Fitting an antibody Fv to a Planctomycetia protein

The target is a carboxypeptidase regulatory-like domain-containing protein from Planctomycetia, possibly one domain of a larger chain. The binder is an antibody Fv, with residues numbered sequentially along each chain.

Target sequence: MKTHRIIAAALGLFVLAGCSGNSPKTYSVSGKVALVGGDTQKLAGHHIEVALATDPTVRAAGVIGPDGTFSLETLHAGAVLKGVKEGQYQVRILPADEDDNGTKLKKPPIAAKHFKFESSGLSLQVPTTGDVNLELSPR

Starting design: VH: EVKLQESGGGLVQPGGSMKLSCVASGFEFKERQMSWVRQSPEKGLEWVAEIQSKSDPYATHYAESVKGKFIISRDDSKSRLYLQMNSLRAEDTGIYYCVLIFLPYFIFLYWGQGTSVTVSS VL: DIQLTQSPAFMAASPGEKVTITCSVSSSSISSYLHWYQQKSETSPKPWIYGTSNLLSGVPVRFSGSGSGTSYSLTISSMEAEDAATYYCQQAGRGQATFGGGTKLEIK

Backbone model:
């Protein structure tokens, strides 16, 4: 797939679509990911995924845009909710199959430790105190 | 509740044309990428086309099998997705689904009921 | 061009049997997200398992998914009549999304 931009705001879609009562409270989580010592544009199309430390079945994810920007959404009860449920999260990166220009990647430009929650070295607390800034080590 | 409702299918002769429509509700249609997926007994499920939102200025992509024949489009003011199908052949026969993708996982999360297209002489 | 091969194409299982359906990907993808859909007669496909192993809400816990690299599976620990359906895998990790050919599972 070619690079997908993170487009603000799917929230109203899913909150309205099925929940007549008790959608879980979520908080907006957005920010930027940078490849330290490398070309951040190579991150475009990679996915950021977060898992609640106390219950890893609670997940949220987003797509990393050309400028490293991302916004997280939660998949809950068959619906997508904008934002992330409260708590402490481990963070990992899933690489794109291709870069922003459709060029196949032989190896991702990201250190392999970032692909697993336990080794990634990345975490975040929700609610956040503004935009989240995450730094990735290059390969 | 997300709802997707396709229409416009039916019987068409080889070489003919047909335009499918999908009305969407229960989400911010103008903000979401939309796709068509088809299903036939011979080929199973096959992604056909996608159209992105206005902010990725309506970029479109097509499966190689339909490139140059099909045109995906949308009308955000009516929350409608369209598929113009031209130069139809028997292999285009199938059920056509309007689908909403959840981009972080690239999963087709919501599907309409489908509209049947039969290309037969 | 990524091709997915599902095996078996058709299978019948008695209540209580363990069922395993496989999906082979023609080439390895380091970013592959592999998903499963359930489709019953006269209905559209439903997302069932995403990201290899994560169950959608409402999917019974007797279902599980596993795999890596080029080999993935969907397992039903104990077959029930309501599980009779066609199951499709889908990849999204390399190029455009592609689907497996499906596995039709019947109750015996």
């Amino acid at each position: 797939m070619k690079t997908h931009r993170i487009i603000a705001a799917a929230l109203g879609l899913f909150v309205l679509a099925g929940c007549s009562g008790n959608s879980p409270k979520t908080y907006s989580v957005s920010g930027k990911v940078a490849l330290v010592g490398g070309d951040t544009q190579k991150l475009a199309g990679h996915h950021i995924e977060v898992a609640l430390a106390t219950d890893p079945t609670v997940r949220a994810a987003g797509v990393i845009g050309p400028d490293g920007t991302f916004s997280l959404e939660t998949l809950h009860a068959g619906a997508v909710l904008k934002g992330v449920k409260e708590g402490q999260y481990q963070v990992r990166i899933l690489p794109a199959d291709e870069d922003d220009n459709g060029t196949k990647l032989k190896k991702p430009p990201i250190a392999a430790k970032h692909f697993k929650f336990e080794s990634s070295g990345l975490s975040l607390q929700v609610p956040t105190t503004g935009d989240v800034n995450l730094e990735l080590s290059p390969r | 509740e997300v709802k997707l409702q396709e229409s416009g299918g039916g019987l068409v002769q080889p070489g003919g044309s047909m335009k499918l429509s999908c009305v969407a509700s229960g989400f911010e249609f103008k903000e979401r990428q939309m796709s068509w997926v088809r299903q036939s007994p011979e080929k199973g499920l096959e992604w056909v086309a996608e159209i992105q939102s206005k902010s990725d200025p309506y970029a479109t992509h097509y499966a190689e099998s339909v490139k140059g024949k099909f045109i995906i489009s949308r009308d955000d003011s009516k929350s409608r997705l369209y598929l113009q199908m031209n130069s139809l052949r028997a292999e285009d026969t199938g059920i056509y689904y309007c689908v909403l993708i959840f981009l972080p996982y690239f999963i087709f999360l919501y599907w309409g009921q489908g509209t049947s297209v039969t290309v037969s002489s | 061009d990524i091709q997915l091969t599902q095996s078996p194409a058709f299978m019948a299982a008695s209540p209580g049997e363990k069922v395993t359906i496989t999906c082979s990907v023609s080439s390895s993808s380091i970013s592959s997200y592999l998903h499963w859909y359930q489709q019953k007669s006269e209905t559209s496909p439903k997302p069932w398992i995403y990201g290899t192993s994560n169950l959608l809400s409402g999917v019974p816990v007797r279902f599980s998914g596993s795999g890596s690299g080029t080999s993935y599976s969907l397992t039903i620990s104990s077959m029930e009549a309501e599980d009779a359906a066609t199951y499709y895998c889908q990849q999204a990790g390399r190029g455009q999304a592609t689907f497996g050919g499906g596995t039709k599972l019947e109750i015996k």

The target site combines strand residues (H47, E49, R59 to V63, E73 to L75, A79, V80, K82 and L94) with loop residues (A77, G78, P95 to G102 and L105 to K107).

All structures and outcomes here are computed predictions, not laboratory measurements. Each mutant is built on and compared with the best design so far, called the reference.

What does light-chain I30Y/R94T/Q96R do? The starting design has no reliable placement on the target, so the old residues have no assignable contacts.

Result: The mutant ranks higher and becomes the reference. Light-chain Y30 rests against target P95, T94 grazes target D97 and E98, and R96 lies near the similarly charged target K104. An aromatic ring against proline is plausibly helpful, but no single replacement can take the credit.

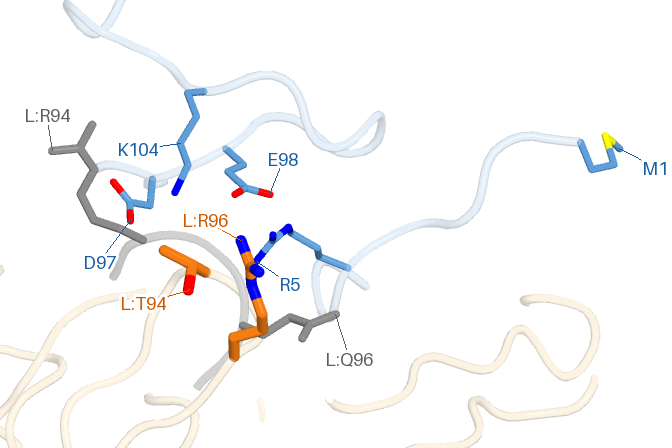
Light-chain R94T/Q96R near target D97, E98 and K104, with old side chains gray, new ones orange and target residues blue. Each close-up shows one of several predicted models, with close polar atoms joined by dashes; only those that persist from model to model count as bonds in the text.

How does heavy-chain Y105K fare? This CDR-H3 tyrosine hydrogen bonds to target E49 and lies against E49 and A61.

Result: Predicted affinity is far lower, and the reference stays. The mutant cannot be placed with confidence. Lysine could in principle pair with glutamate, but a flexible charged chain is probably a poor substitute for the ring's broad surface.

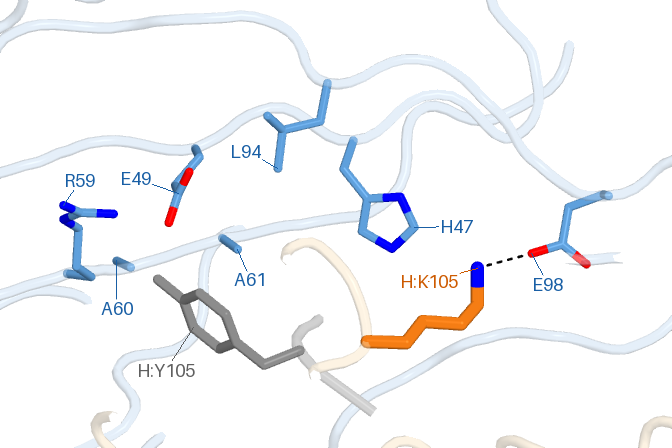
Heavy-chain Y105K with target residues including E49, R59 and A61.

What happens with light-chain N54L? This CDR-L2 asparagine has no lasting contact with the target.

Result: The replacement is predicted to strengthen binding and is carried forward. The leucine leans on target R59, the pose adjusts, and heavy-chain Y105 reaches target L75. Arginine has a hydrocarbon stem beneath its charged tip, which may suit a nonpolar neighbor.

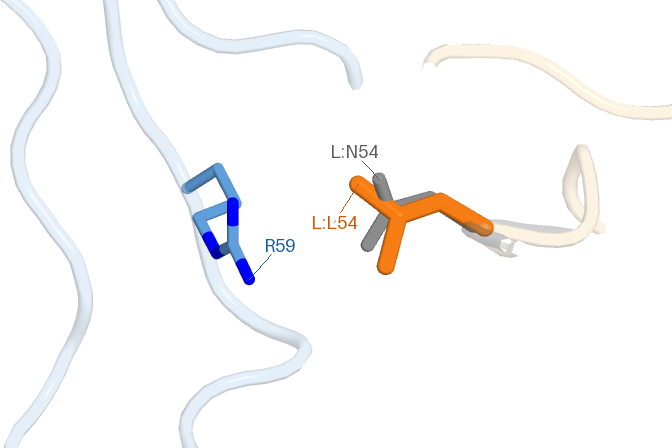
Light-chain N54L beside target R59.

What about heavy-chain F102R? The CDR-H3 phenylalanine sits against target E73, L75 and V80.

Result: This mutant ranks far lower and is set aside. No dependable pose emerges. Although E73 offers an opposite charge, L75 and V80 form a hydrophobic patch that probably accommodates a ring much better than arginine.

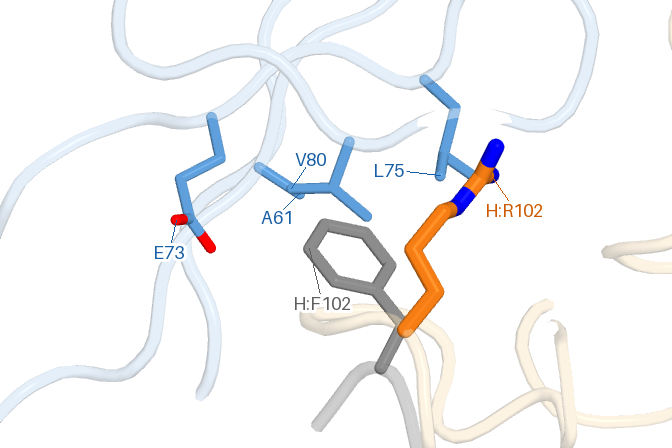
Heavy-chain F102R laid onto the earlier design's pose, with target A61, E73, L75 and V80.

What follows from removing a hydroxyl with light-chain Y33F? The CDR-L1 tyrosine touches target H47, L94 and P95, and hydrogen bonds to H47 and the P95 backbone.

Result: The mutant is predicted to bind more tightly and becomes the reference. Phenylalanine stays against target H47 and L94 in a shifted pose, while heavy-chain Y105 leaves target L75. Lost contacts do not explain a gain, though the hydrogen bonds may not have repaid the cost of taking the hydroxyl out of water.

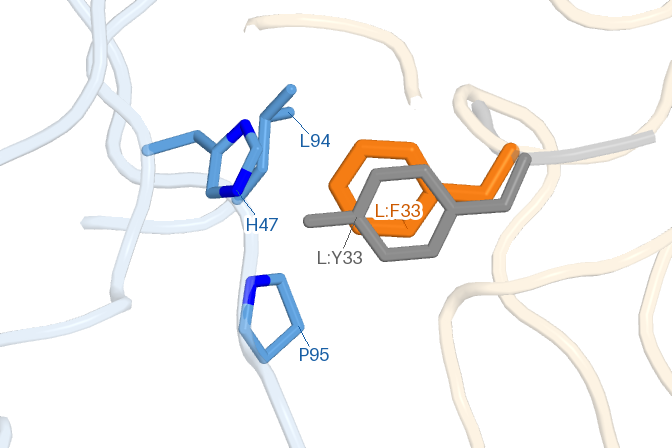
Light-chain Y33F with target H47, L94 and P95.

What does heavy-chain Y105A do? The tyrosine still hydrogen bonds to target E49 and covers E49 and A61.

Result: It underperforms in silico by a wide margin and is dropped. Alanine only brushes target H47. As the pose moves, light-chain Y30 meets target F115 and light-chain S32 loses target L94. Both a long charged residue and a small neutral one fare badly here, suggesting that the ring, its hydroxyl or both are needed.

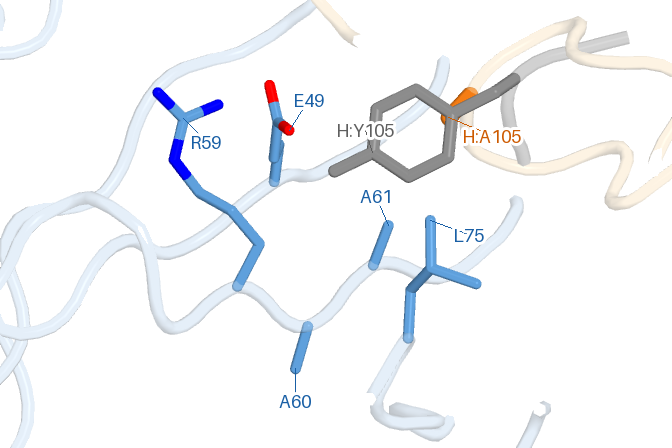
Heavy-chain Y105A with target residues including E49, A61 and L75.

How does the neighboring heavy-chain F106N compare? This phenylalanine rests on target H47.

Result: Predicted affinity is about the same, so the reference stays. Asparagine makes only glancing contact with H47, and the pose shifts. This ring apparently contributes little, even though it adjoins a very sensitive position.

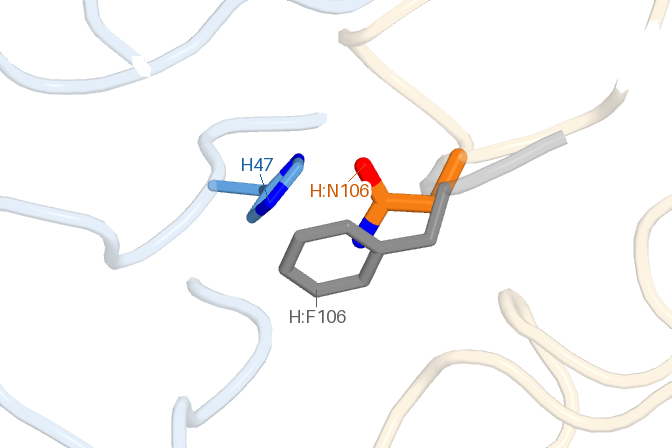
Heavy-chain F106N beside target H47.

What comes of heavy-chain D56N? The aspartate lies in CDR-H2 and makes no consistent target contact.

Result: The mutant ranks higher and is the new reference. Asparagine makes no consistent contact either, so contacts leave the gain unexplained. Removing a negative charge might ease long-range repulsion from the target's acidic D97 to D100 stretch, but that is conjecture.

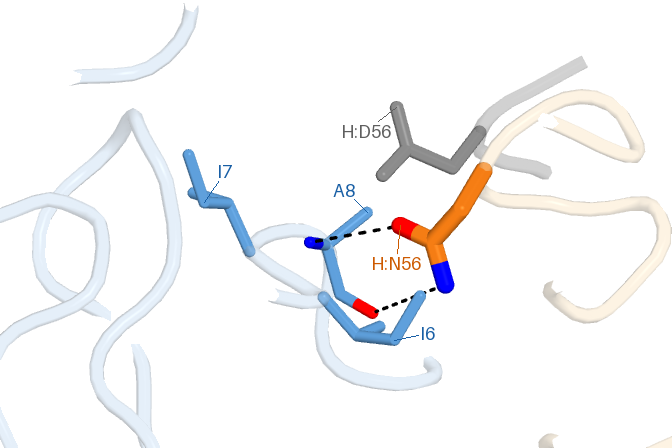
Heavy-chain D56N with target I6, I7 and A8.

What is the effect of heavy-chain P104G? This CDR-H3 proline fits against target A61 and G62, and its backbone hydrogen bonds to target H47.

Result: The replacement is predicted to weaken binding and is not kept. The Fv adopts a different pose, with glycine only skimming target E49 and A61. Proline restricts the backbone while glycine frees it, so the loop probably loses both its preset shape and a snug contact.

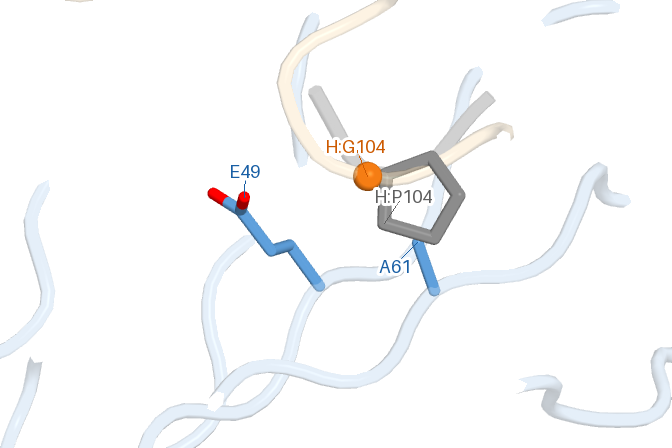
Heavy-chain P104G with target E49 and A61, the old binder laid onto the new pose.

What does a charge do in heavy-chain L103R? The leucine makes only faint contact with target H47 and V63.

Result: This mutant outperforms the reference in silico and replaces it. Arginine forms a salt bridge with target D100. In the shifted pose, heavy-chain H61 meets target N101, and light-chain Y30 and F33 reach target A96, while light-chain S32 loses hydrogen bonds to target E49 and R92. The likely advantage is that arginine gains an acidic partner without displacing a well-packed residue, unlike the replacement at heavy-chain 102.

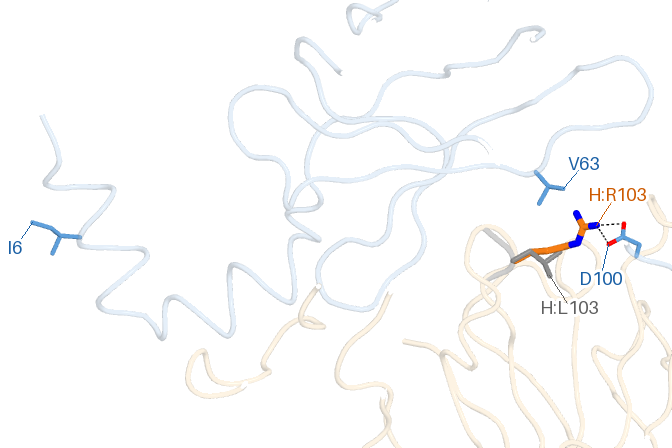
Heavy-chain L103R with target I6, V63 and D100.

How does heavy-chain F102Y/F106N fare? F102 lies against target E73, L75 and V80, and F106 against target H47.

Result: Predicted affinity is higher, and both replacements are carried forward. Y102 preserves the ring's contacts and adds a hydrogen bond to target E73, while N106 scarcely reaches H47. The heavy-chain R103 backbone now hydrogen bonds to H47, light-chain Y30 trades target A96 for K106, and light-chain S31 meets target D97. F106N alone made little difference, which points to the tyrosine, although that comparison used an earlier reference.

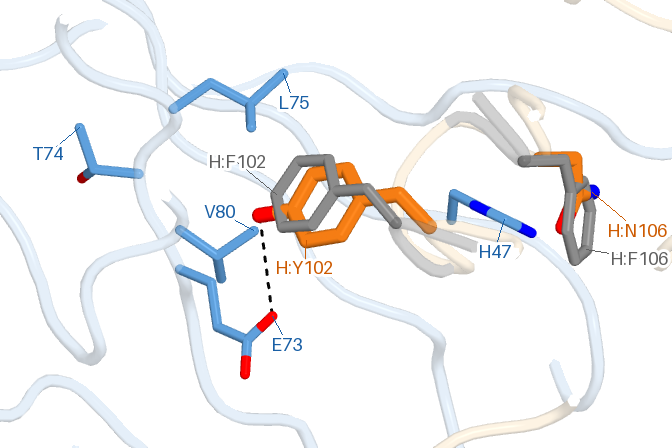
Heavy-chain F102Y/F106N with target H47, E73, L75 and V80.

What about heavy-chain E31S/Q52Y? E31 in CDR-H1 forms a salt bridge with target K82, and Q52 in CDR-H2 hydrogen bonds to the target D100 backbone.

Result: The mutant ranks about level, and neither replacement is kept. Serine loses steady contact, while tyrosine retains the backbone hydrogen bond and also presses against D100. A loss and a gain may cancel, or neither may matter much.

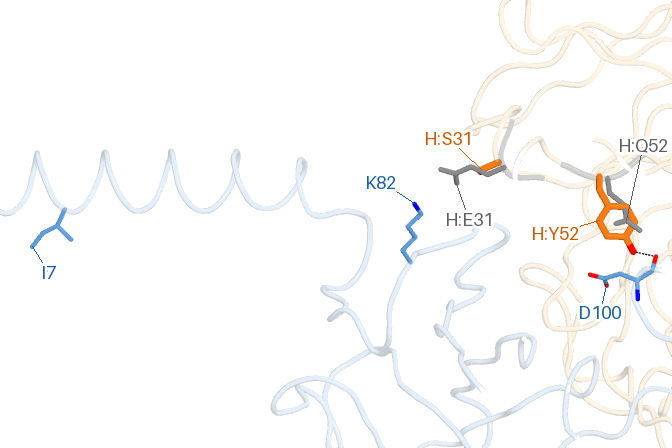
Heavy-chain E31S/Q52Y with target I7, K82 and D100.

What happens when light-chain T94R restores the starting residue? The CDR-L3 threonine now rests against target D99.

Result: Predicted binding is essentially unchanged, and threonine stays. Arginine lies along target D99 and D100 and hydrogen bonds to the D99 backbone, but forms no salt bridge. Light-chain Y30 trades target K106 for D97, light-chain S31 loses D97, and heavy-chain Y102 loses target L75. These losses may offset the local gain.

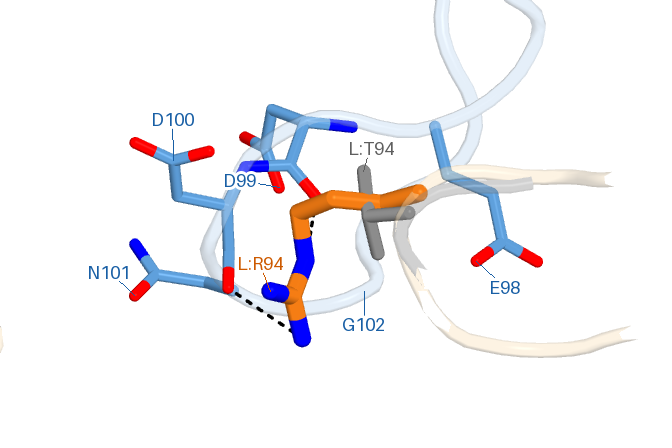
Light-chain T94R beside target E98 to G102.

What does heavy-chain E28R do together with light-chain G93T? E28 in CDR-H1 has no persistent target contact, and G93 in CDR-L3 just brushes target D97 and E98.

Result: The pair performs about like the reference in silico and is not adopted. Heavy-chain R28 finds no stable partner. Light-chain T93 settles against target D97, while light-chain S31 loses D97 and heavy-chain Y102 loses target L75. Contact seems to be redistributed rather than added.

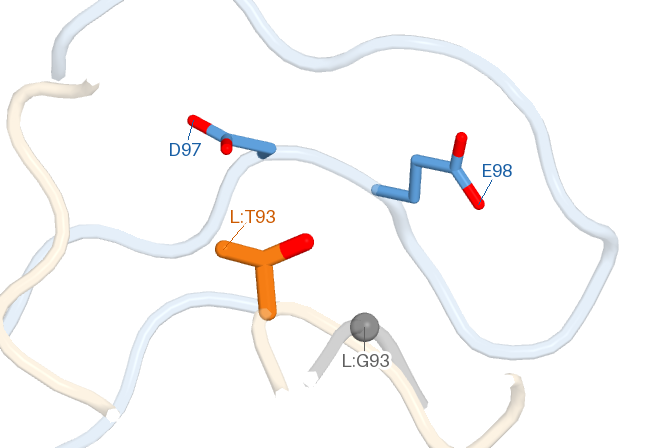
Light-chain G93T beside target D97 and E98.

How does heavy-chain Y110E compare? This CDR-H3 tyrosine hydrogen bonds to the backbone of target G78.

Result: The ranking hardly moves, so the reference stays. Glutamate only grazes G78. Heavy-chain Q52 gains contact with target D100 and Y105 with target L94, and light-chain S32 hydrogen bonds to the target P95 backbone. Meanwhile heavy-chain Y102 and R103 lose their hydrogen bonds to target E73 and H47, and light-chain Y50 leaves target L75. The G78 bond appears dispensable, perhaps because other contacts compensate.

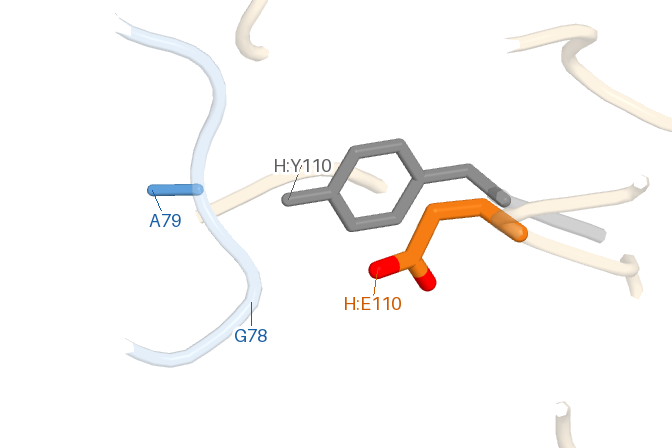
Heavy-chain Y110E beside target G78 and A79.

The best design overall carries heavy-chain D56N/F102Y/L103R/F106N and light-chain I30Y/Y33F/N54L/R94T/Q96R. It ranks far higher than the start, and its interface is predicted with confidence.

Final design: VH: EVKLQESGGGLVQPGGSMKLSCVASGFEFKERQMSWVRQSPEKGLEWVAEIQSKSNPYATHYAESVKGKFIISRDDSKSRLYLQMNSLRAEDTGIYYCVLIYRPYNIFLYWGQGTSVTVSS VL: DIQLTQSPAFMAASPGEKVTITCSVSSSSYSSFLHWYQQKSETSPKPWIYGTSLLLSGVPVRFSGSGSGTSYSLTISSMEAEDAATYYCQQAGTGRATFGGGTKLEIK

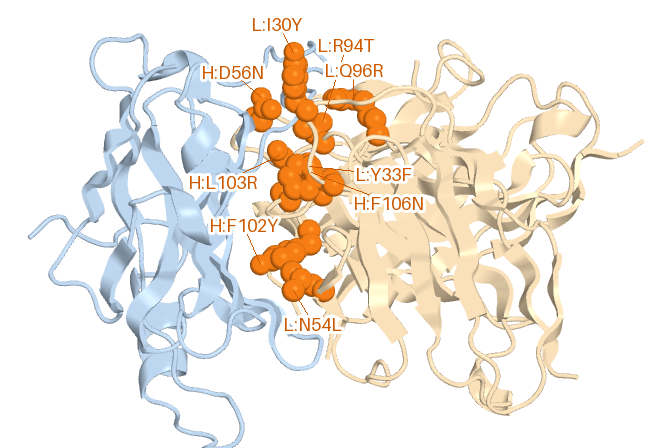
The final complex, with the target pale blue, the binder pale orange and side chains that differ from the start as orange spheres.

What, then, does this target want? The predictions favor an interface centered on heavy-chain 102 to 105. Position 102 needs an aromatic ring over target L75 and V80, probably tyrosine for its bond to E73. Arginine at 103 reaches target D100, proline at 104 fits target A61 and G62, and tyrosine at 105 engages target E49 and A61.

On the light chain, the predictions favor phenylalanine at 33 against target H47 and L94, and leucine at 54 against target R59. Light-chain Y30 lies on target P95, and light-chain R96 ends up in a salt bridge with target E98, though neither was tested alone. Heavy-chain 56 does better as asparagine than as aspartate, for unclear reasons, while heavy-chain 106 and 110 and light-chain 94 tolerate the replacements tried.

The predictions argue against trading the rings at heavy-chain 102 or 105 for a positive charge, even with a glutamate nearby, and against shrinking heavy-chain 105 or loosening 104 with glycine. Charge appears most useful where it finds a partner and leaves that packing intact.